Substitutions in a Nanobody Designed Against Ribonuclease VapC

The target was ribonuclease VapC from Verrucomicrobiae: MPATGNVLLDTTIVIAHFRNDPALDSKLAQAATLYLPWAVLGELYYGAYKSDHRAKTLRQVRIFLNAVVLLTPSEITAELYGQIKSTLAVAGTPIPENDIWIAALAREHRLPLATRDDHFTIVTGLTVLKW

The starting binder was a nanobody (VHH) of 122 residues: QVQLQESGGGLVQAGGSLRLSCAASGNTEDTISTGWYRQAPGKEREFVASIGLFGRTKYADSVKGRFTISRDNAKNTVYLQMNSLKPEDTAVYYCAVLALDEENPYRKVFYWGQGTQVTVSS

Predicted starting complex, target first:
Amino acid sequence: MPATGNVLLDTTIVIAHFRNDPALDSKLAQAATLYLPWAVLGELYYGAYKSDHRAKTLRQVRIFLNAVVLLTPSEITAELYGQIKSTLAVAGTPIPENDIWIAALAREHRLPLATRDDHFTIVTGLTVLKW
Amino acid sequence: QVQLQESGGGLVQAGGSLRLSCAASGNTEDTISTGWYRQAPGKEREFVASIGLFGRTKYADSVKGRFTISRDNAKNTVYLQMNSLKPEDTAVYYCAVLALDEENPYRKVFYWGQGTQVTVSS
């Protein structure tokens, strides 16, 4: 599945794309399907409502959403969230709550996660693409 | 509102080539994708090709390998290079833009050109 170019995106990648980072153009174009966690969409809308350019940023998010497949949580997602959070808590290495949800979706769907965030390197069972 | 003007249609012999152009004007900031559809007499309009975010392209199976869609962002123009044309490619070709609705961004709308006739003779 990862060899077919399906990729799950986190917030750091989408923000870098909105800022016209040239390192991402070919990677986004070559992916077979781009997936976006619902939690990432929530973070993108939060950023838009905080922005000095609210209307422009809202339209960027909405246009971008039409280029991706939105992933929403299921009962399987919730169980994986609990497993991941418990493992990280026992190890004394917590990560932000939304990152746990993102990781759960990546594992559930067996998708590589494209990110610039180091938090995901300590989650077992993930393929992390440092874009 | 987006306004679309197609050009480049005409009569060509089988095996020949044509290049269609679609120039967009007006408010293009809400564009999701631009593409081409075609309609032969008595048939429904069918998808041909589109180009969207990241320059990602899609093609109908019937045209893969023969048609190429491309975009010149500086000119707000999308091109359809049609090679190895067959009589069954004869149709009116419509440029279409899929965009966010200006008044309700949770809705999507198509904007259509007037169409350009492509006729492929044997």

The site was largely helical, with residues numbered here sequentially along each chain and not by an antibody scheme. One side included the target's H17, L28, A29, L34 and F64, with the loop residues A31 and A32 nearby. The other ran along a helix carrying R59, R62, I63, N66 and A67. Every structure and binding outcome below was computed, and none was measured.

In the starting model, the binder's CDR1 formed a salt bridge from D30 to target R59 and set I32 against N66. In CDR2, L53 lay on the target's I63 and A67, F54 filled the mostly nonpolar side of the site, and R56 hydrogen-bonded to the backbone of L28, A31 and A32. In CDR3, L100 rested on target I63, P105 rested on R62, and K108 hydrogen-bonded to N66. This binder was the first running best.

The first design changed I to T at position 32 and Y to D at position 106, and was predicted to underperform the running best. Binder I32 had lain against target N66, while Y106 had only grazed R62. The variant could not be placed reliably, so its contacts were unknown. Threonine is smaller and more polar than isoleucine and may have covered N66 less well, but its effect could not be separated from that of the aspartate. Neither substitution was kept.

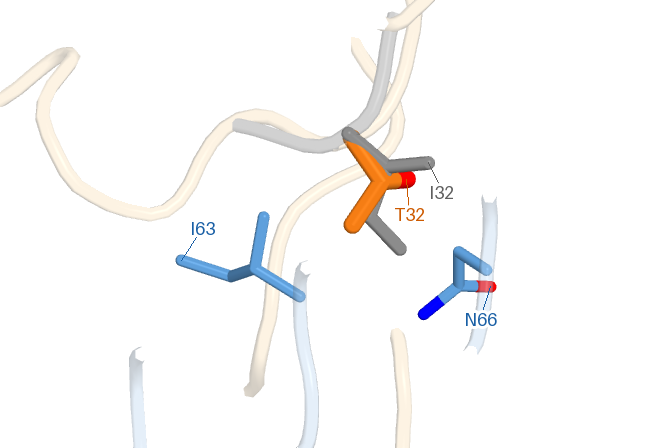
I to T at binder position 32 near target I63 and N66, with the old side chain gray, the new one orange and the target's residues blue. In every panel, a dashed line is a polar contact in that particular model; some don't hold up in repeat predictions, and the text doesn't count them.

Changing D to S at position 30 and Y to R at position 106 made the binder bind better in the prediction. S30 gave up the salt bridge and only brushed the target's R59 and I63, and R106 held no steady contact. The binder's E29, however, now lay against R59. A neighboring acid may thus have taken over from the aspartate, though neither substitution was tested alone. This design became the running best.

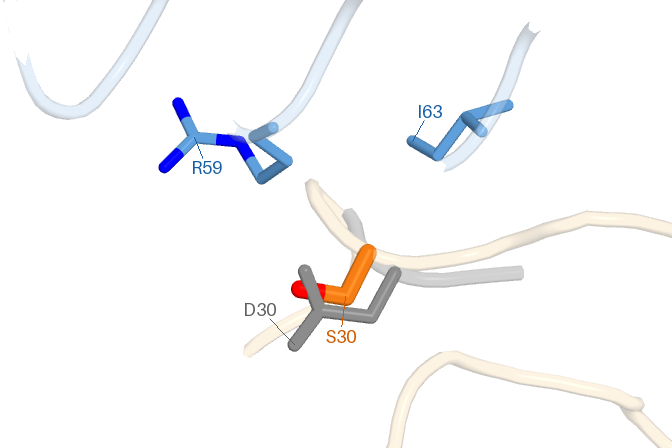
D to S at binder position 30, with target R59 and I63.

Between the running best and a variant with L to P at position 53 and L to V at position 100, the better predicted binder was the running best. Binder L53 had covered the target's I63 and A67, whereas proline reached only A67. L100 had spanned R59, R62 and I63, whereas valine reached only R62. Binder R56 also stopped resting against A29. Both shorter side chains had let go of I63, suggesting that this exposed hydrophobic residue was worth covering. The variant was set aside.

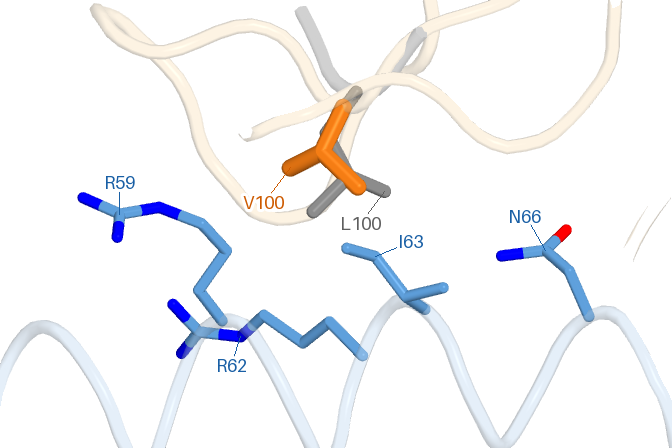
L to V at binder position 100, with target R59, R62, I63 and N66.

With R to G at position 56 and P to K at position 105, the binder was expected to be a far looser partner, and no dependable complex emerged. Binder R56 had been donating hydrogen bonds to the backbone of the target's L28, A29 and A31, which glycine, lacking a side chain, could not do in the same way. Lysine at 105 would have put a positive charge where proline had met target R62. Either could account for the loss, and both were dropped.

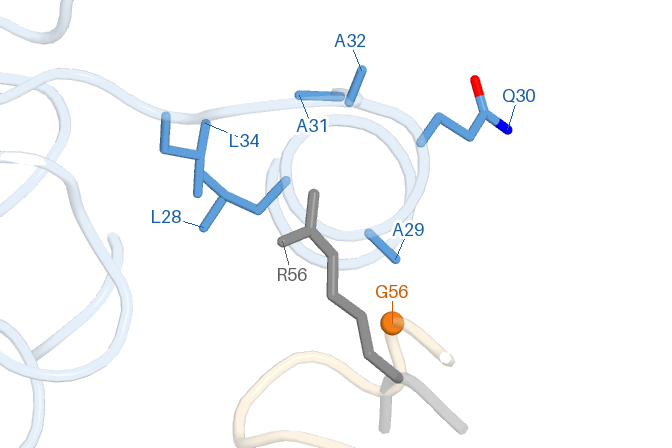
R to G at binder position 56, with the target's L28 to A32 stretch and L34.

The binder with I to T at position 32 and L to I at position 100 was predicted to fall far short of the running best. Its position on the target was uncertain. Binder I32 had rested on target N66, and L100 on R59, R62 and I63. Isoleucine is as large as leucine but branches closer to the backbone, so it may have fitted the helix poorly. Threonine at 32 had also appeared in an earlier loss, which left both substitutions suspect, and neither was retained.

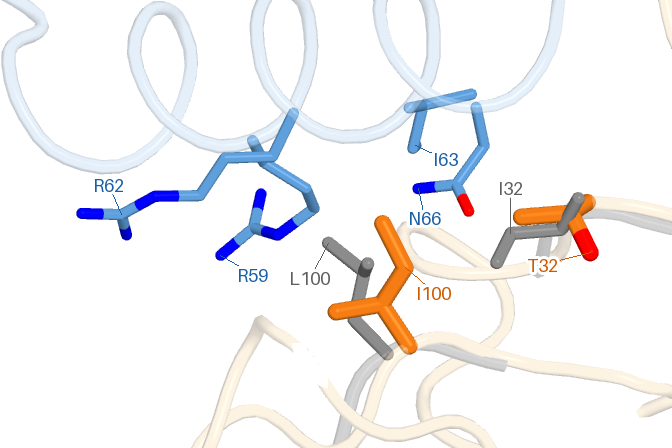
L to I at binder position 100 and I to T at position 32, with target R59, R62, I63 and N66.

Substituting F to S at position 54 and L to F at position 100 made the modelled binding far worse, with no trustworthy arrangement of the two proteins. Binder F54 had touched the target's H17, L28, A29, L34, F64 and A67, and serine offered that surface a small polar group. At position 100, a rigid ring may have been too bulky for leucine's place on R59, R62 and I63. The pair was discarded without showing which mattered more.

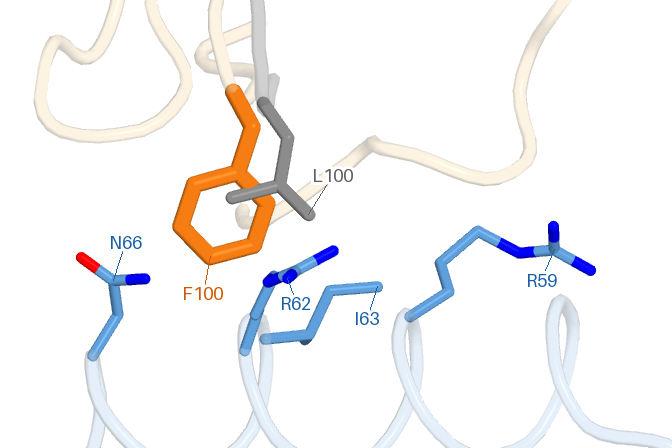
L to F at binder position 100, laid onto the earlier design's pose beside target R59, R62, I63 and N66.

When a variant with L to I at position 53 and F to A at position 54 was compared with the running best, the prediction favored the variant. Binder residue 53 moved from the target's I63 and A67 to F64 and A67. A54 kept only L28 from the broad patch that phenylalanine had touched. Meanwhile binder R56 gained packing against L28 and L34, and K108 against N66. Removing the ring may have let its neighbors settle closer, although the isoleucine could have contributed as much. Both substitutions entered the running best.

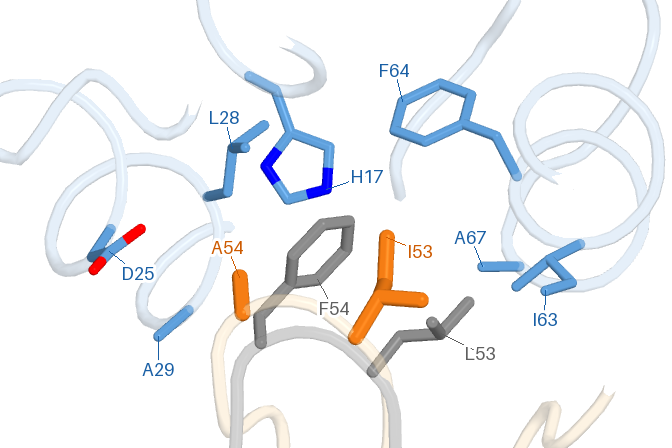
F to A at binder position 54 and L to I at position 53, with target residues including H17, L28, F64 and A67.

With G to S at position 55 as its only substitution, the next design was predicted to be a tighter partner. Neither glycine nor serine made steady contact with the target, so the contacts did not explain the gain. Serine allows fewer backbone conformations and may have steadied CDR2 between A54 and R56. It was carried forward.

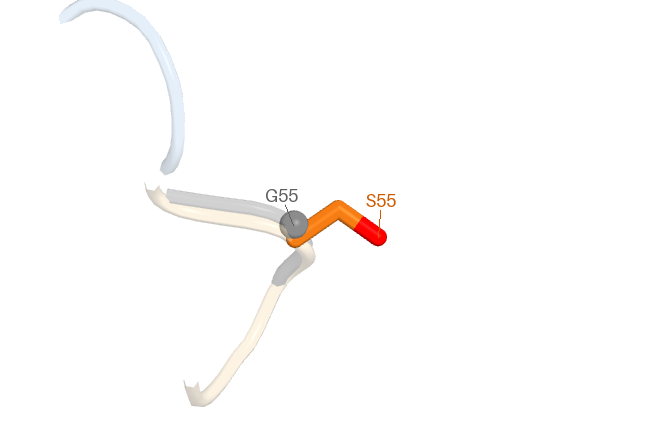
G to S at binder position 55, with no target residue close enough to be drawn.

A binder with L to Q at position 100 and P to G at position 105 trailed the running best by a wide predicted margin, and its docking was unresolved. Both original residues had lain on target R62, with L100 also covering R59 and I63. Glutamine would have brought a polar amide to the nonpolar parts of those side chains, and glycine would have removed proline's ring and its restraint on CDR3. Both were rejected.

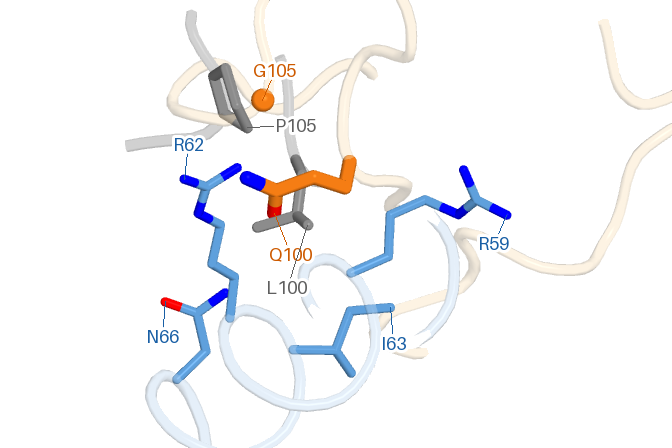
L to Q at binder position 100 and P to G at position 105, with target R59, R62, I63 and N66.

Changing A to H at position 54 and P to D at position 105 made the binder bind far worse by computation. No reliable pose replaced the contacts of binder A54 with target L28 and P105 with R62. Size alone was a weak explanation at 54, where phenylalanine had once fitted, but histidine's polarity may have been unwelcome. Aspartate might have paired with R62, yet any such benefit did not rescue the design, and the running best stood.

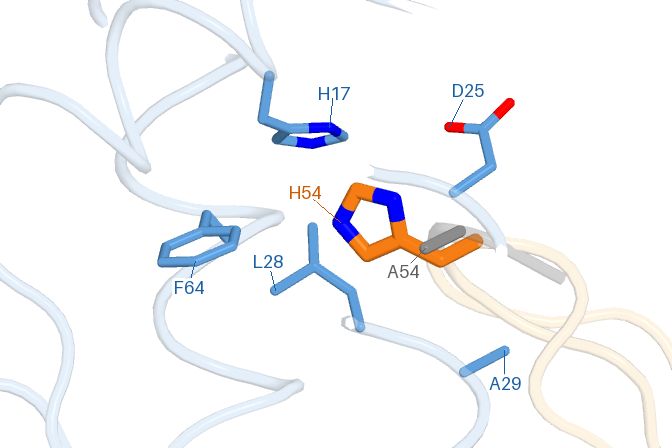
A to H at binder position 54, with target H17, D25, L28, A29 and F64.

Set against a variant with A to S at position 54 and L to Y at position 100, the running best was by far the better predicted binder. The variant had no well-defined place on the target. Serine added a hydroxyl where binder A54 had met target L28, and tyrosine put a ring where L100 had met R59, R62 and I63. This echoed the earlier pairing of serine with an aromatic residue and left the same ambiguity. Neither was adopted.

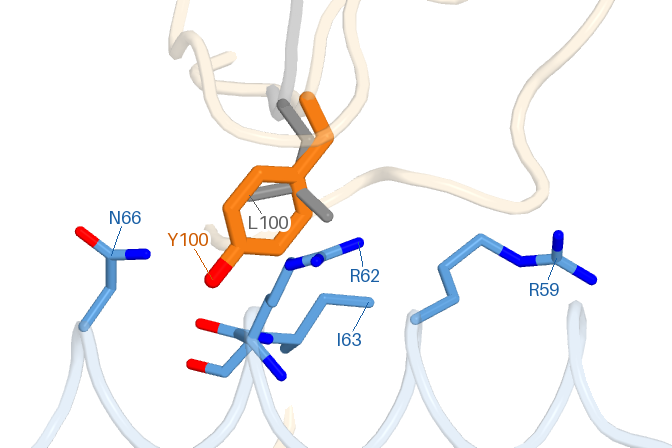
L to Y at binder position 100, laid onto the earlier design's pose beside target R59, R62, I63 and N66.

Given S to N at position 30, K to D at position 58 and L to K at position 98, the binder was modelled as a tighter partner. N30 skimmed the target's R59 and I63 just as serine had, and positions 58 and 98 had no steady target contact before or after. These contacts offered no explanation, though altered charge or loop support may have played a part. All three substitutions passed into the running best.

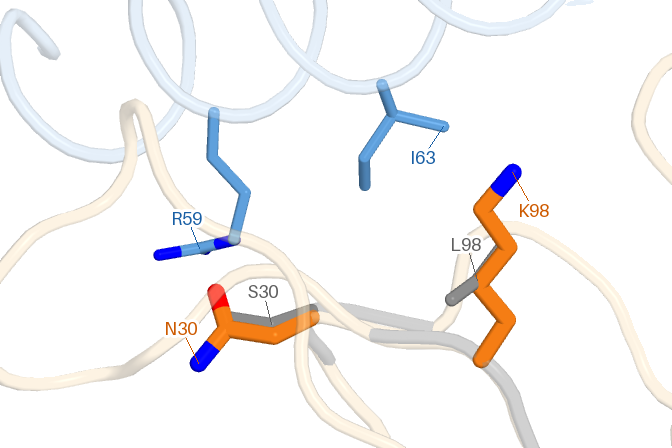
S to N at binder position 30 and L to K at position 98, with target R59 and I63.

The design with I to A at position 53 and S to G at position 55 was predicted to underperform the running best severely, and it yielded no credible pose. Alanine probably lacked the reach with which binder I53 had covered the target's F64 and A67. S55 had by now made only glancing contact with A29, but restoring glycine undid a substitution that had helped on its own. I53 and S55 stayed.

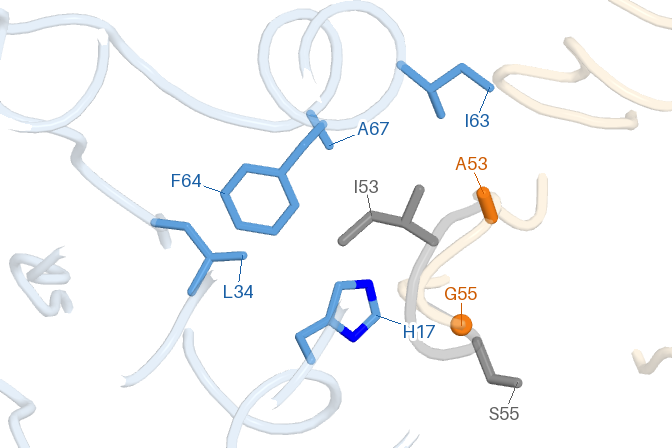
I to A at binder position 53 and S to G at position 55, laid onto the earlier design's pose with target H17, L34, I63, F64 and A67.

Together, I to L at position 53, A to F at position 54 and R to K at position 56 made predicted binding worse. Binder L53 added target I63 to F64 and A67, and F54 spread from L28 across H17, D25, A29, L34, F64 and A67. K56, however, kept only packing on A29 and a hydrogen bond to the A31 backbone, losing arginine's bonds to L28 and A32 and its packing on L28 and L34. Lysine's amine cannot span backbone carbonyls as a broad guanidinium group can, and the extra hydrophobic contact apparently did not compensate. The combination was not kept.

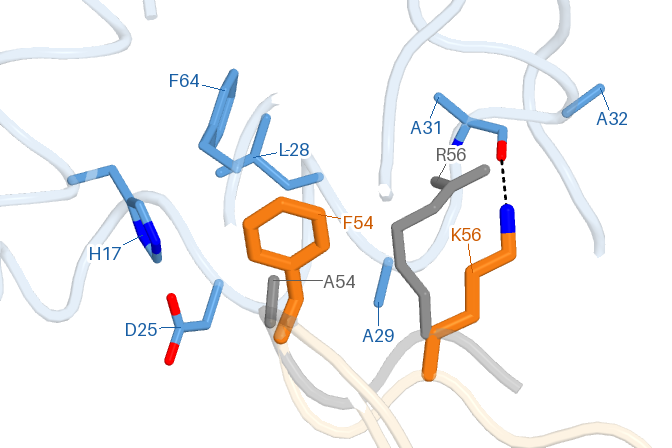
A to F at binder position 54 and R to K at position 56, with target residues including H17, L28, A31, A32 and F64.

Of the running best and a variant with I to F at position 32 and L to A at position 100, the computation strongly preferred the running best. The variant's binding geometry was unsettled. Binder I32, then on the target's I63 and N66, and L100, on R62 and I63, had shared the same stretch of helix. Enlarging one evidently did not make up for shrinking the other, and the ring may itself have crowded the surface. Both original residues remained.

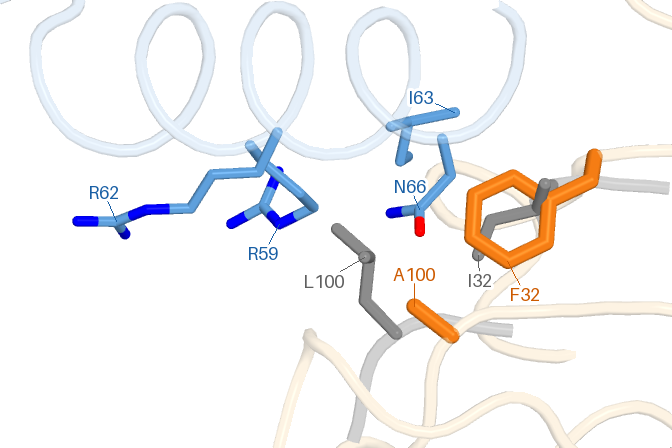
I to F at binder position 32 and L to A at position 100, with target R59, R62, I63 and N66.

With E to P at position 29 and R to E at position 56, the binder was expected to hold the target far more loosely, and no convincing complex was found. Proline removed the acid with which binder E29 had formed a salt bridge to target R59. Glutamate could not replace R56 as a hydrogen-bond donor to the backbone of L28, A31 and A32, and would probably have repelled those carbonyl oxygens. Both substitutions were discarded.

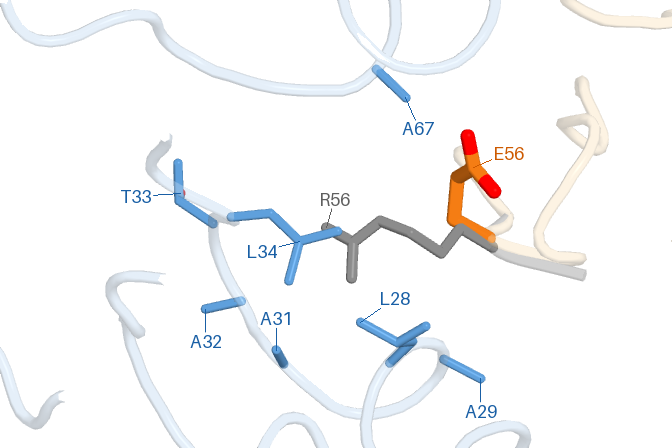
R to E at binder position 56, laid onto the earlier design's pose with target residues including L28, A31, A32 and L34.

The best design overall therefore differed from the start by N30, I53, A54, S55, D58, K98 and R106. It was predicted to bind far better than the starting nanobody, with a confidently modelled interface.

Its sequence was: QVQLQESGGGLVQAGGSLRLSCAASGNTENTISTGWYRQAPGKEREFVASIGIASRTDYADSVKGRFTISRDNAKNTVYLQMNSLKPEDTAVYYCAVKALDEENPRRKVFYWGQGTQVTVSS

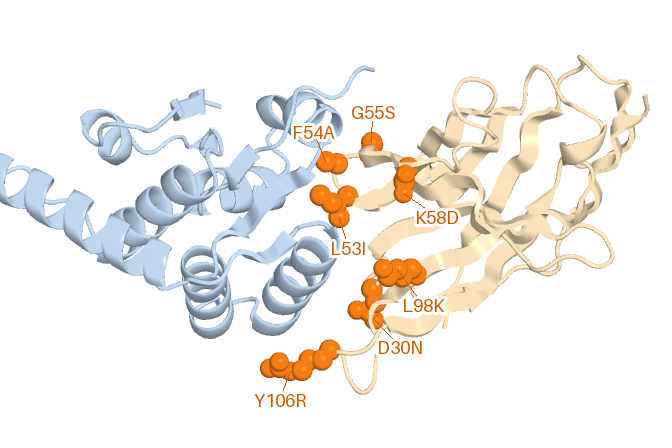
The whole final complex, with the target pale blue, the binder pale orange and the side chains that differ from the start as orange spheres.

The predictions favored a binder that gripped the target's backbone on one side of the site and covered its helix on the other. The backbone grip came from arginine at binder position 56, bonded to target L28, A31 and A32. Beside it, the preferred CDR2 had isoleucine at 53 on F64 and A67, a small nonpolar alanine at 54 on L28, and serine at 55, the only substitution shown to help by itself. Along the helix, the favored binder had isoleucine at 32 on I63 and N66, leucine at 100 on R62 and I63, proline at 105 on R62, glutamate at 29 paired with R59, and lysine at 108 bonded to N66.

The predictions argued against replacing binder R56, L100, P105 or I32, against shortening residue 53, and against polar side chains at 54, although each of these losses involved more than one substitution. Binder R106 sat close to the like charge of target R62, so its survival was no evidence of a useful contact. Wider contact was not always favored either: the best design touched less of the target at position 54 than the starting one did.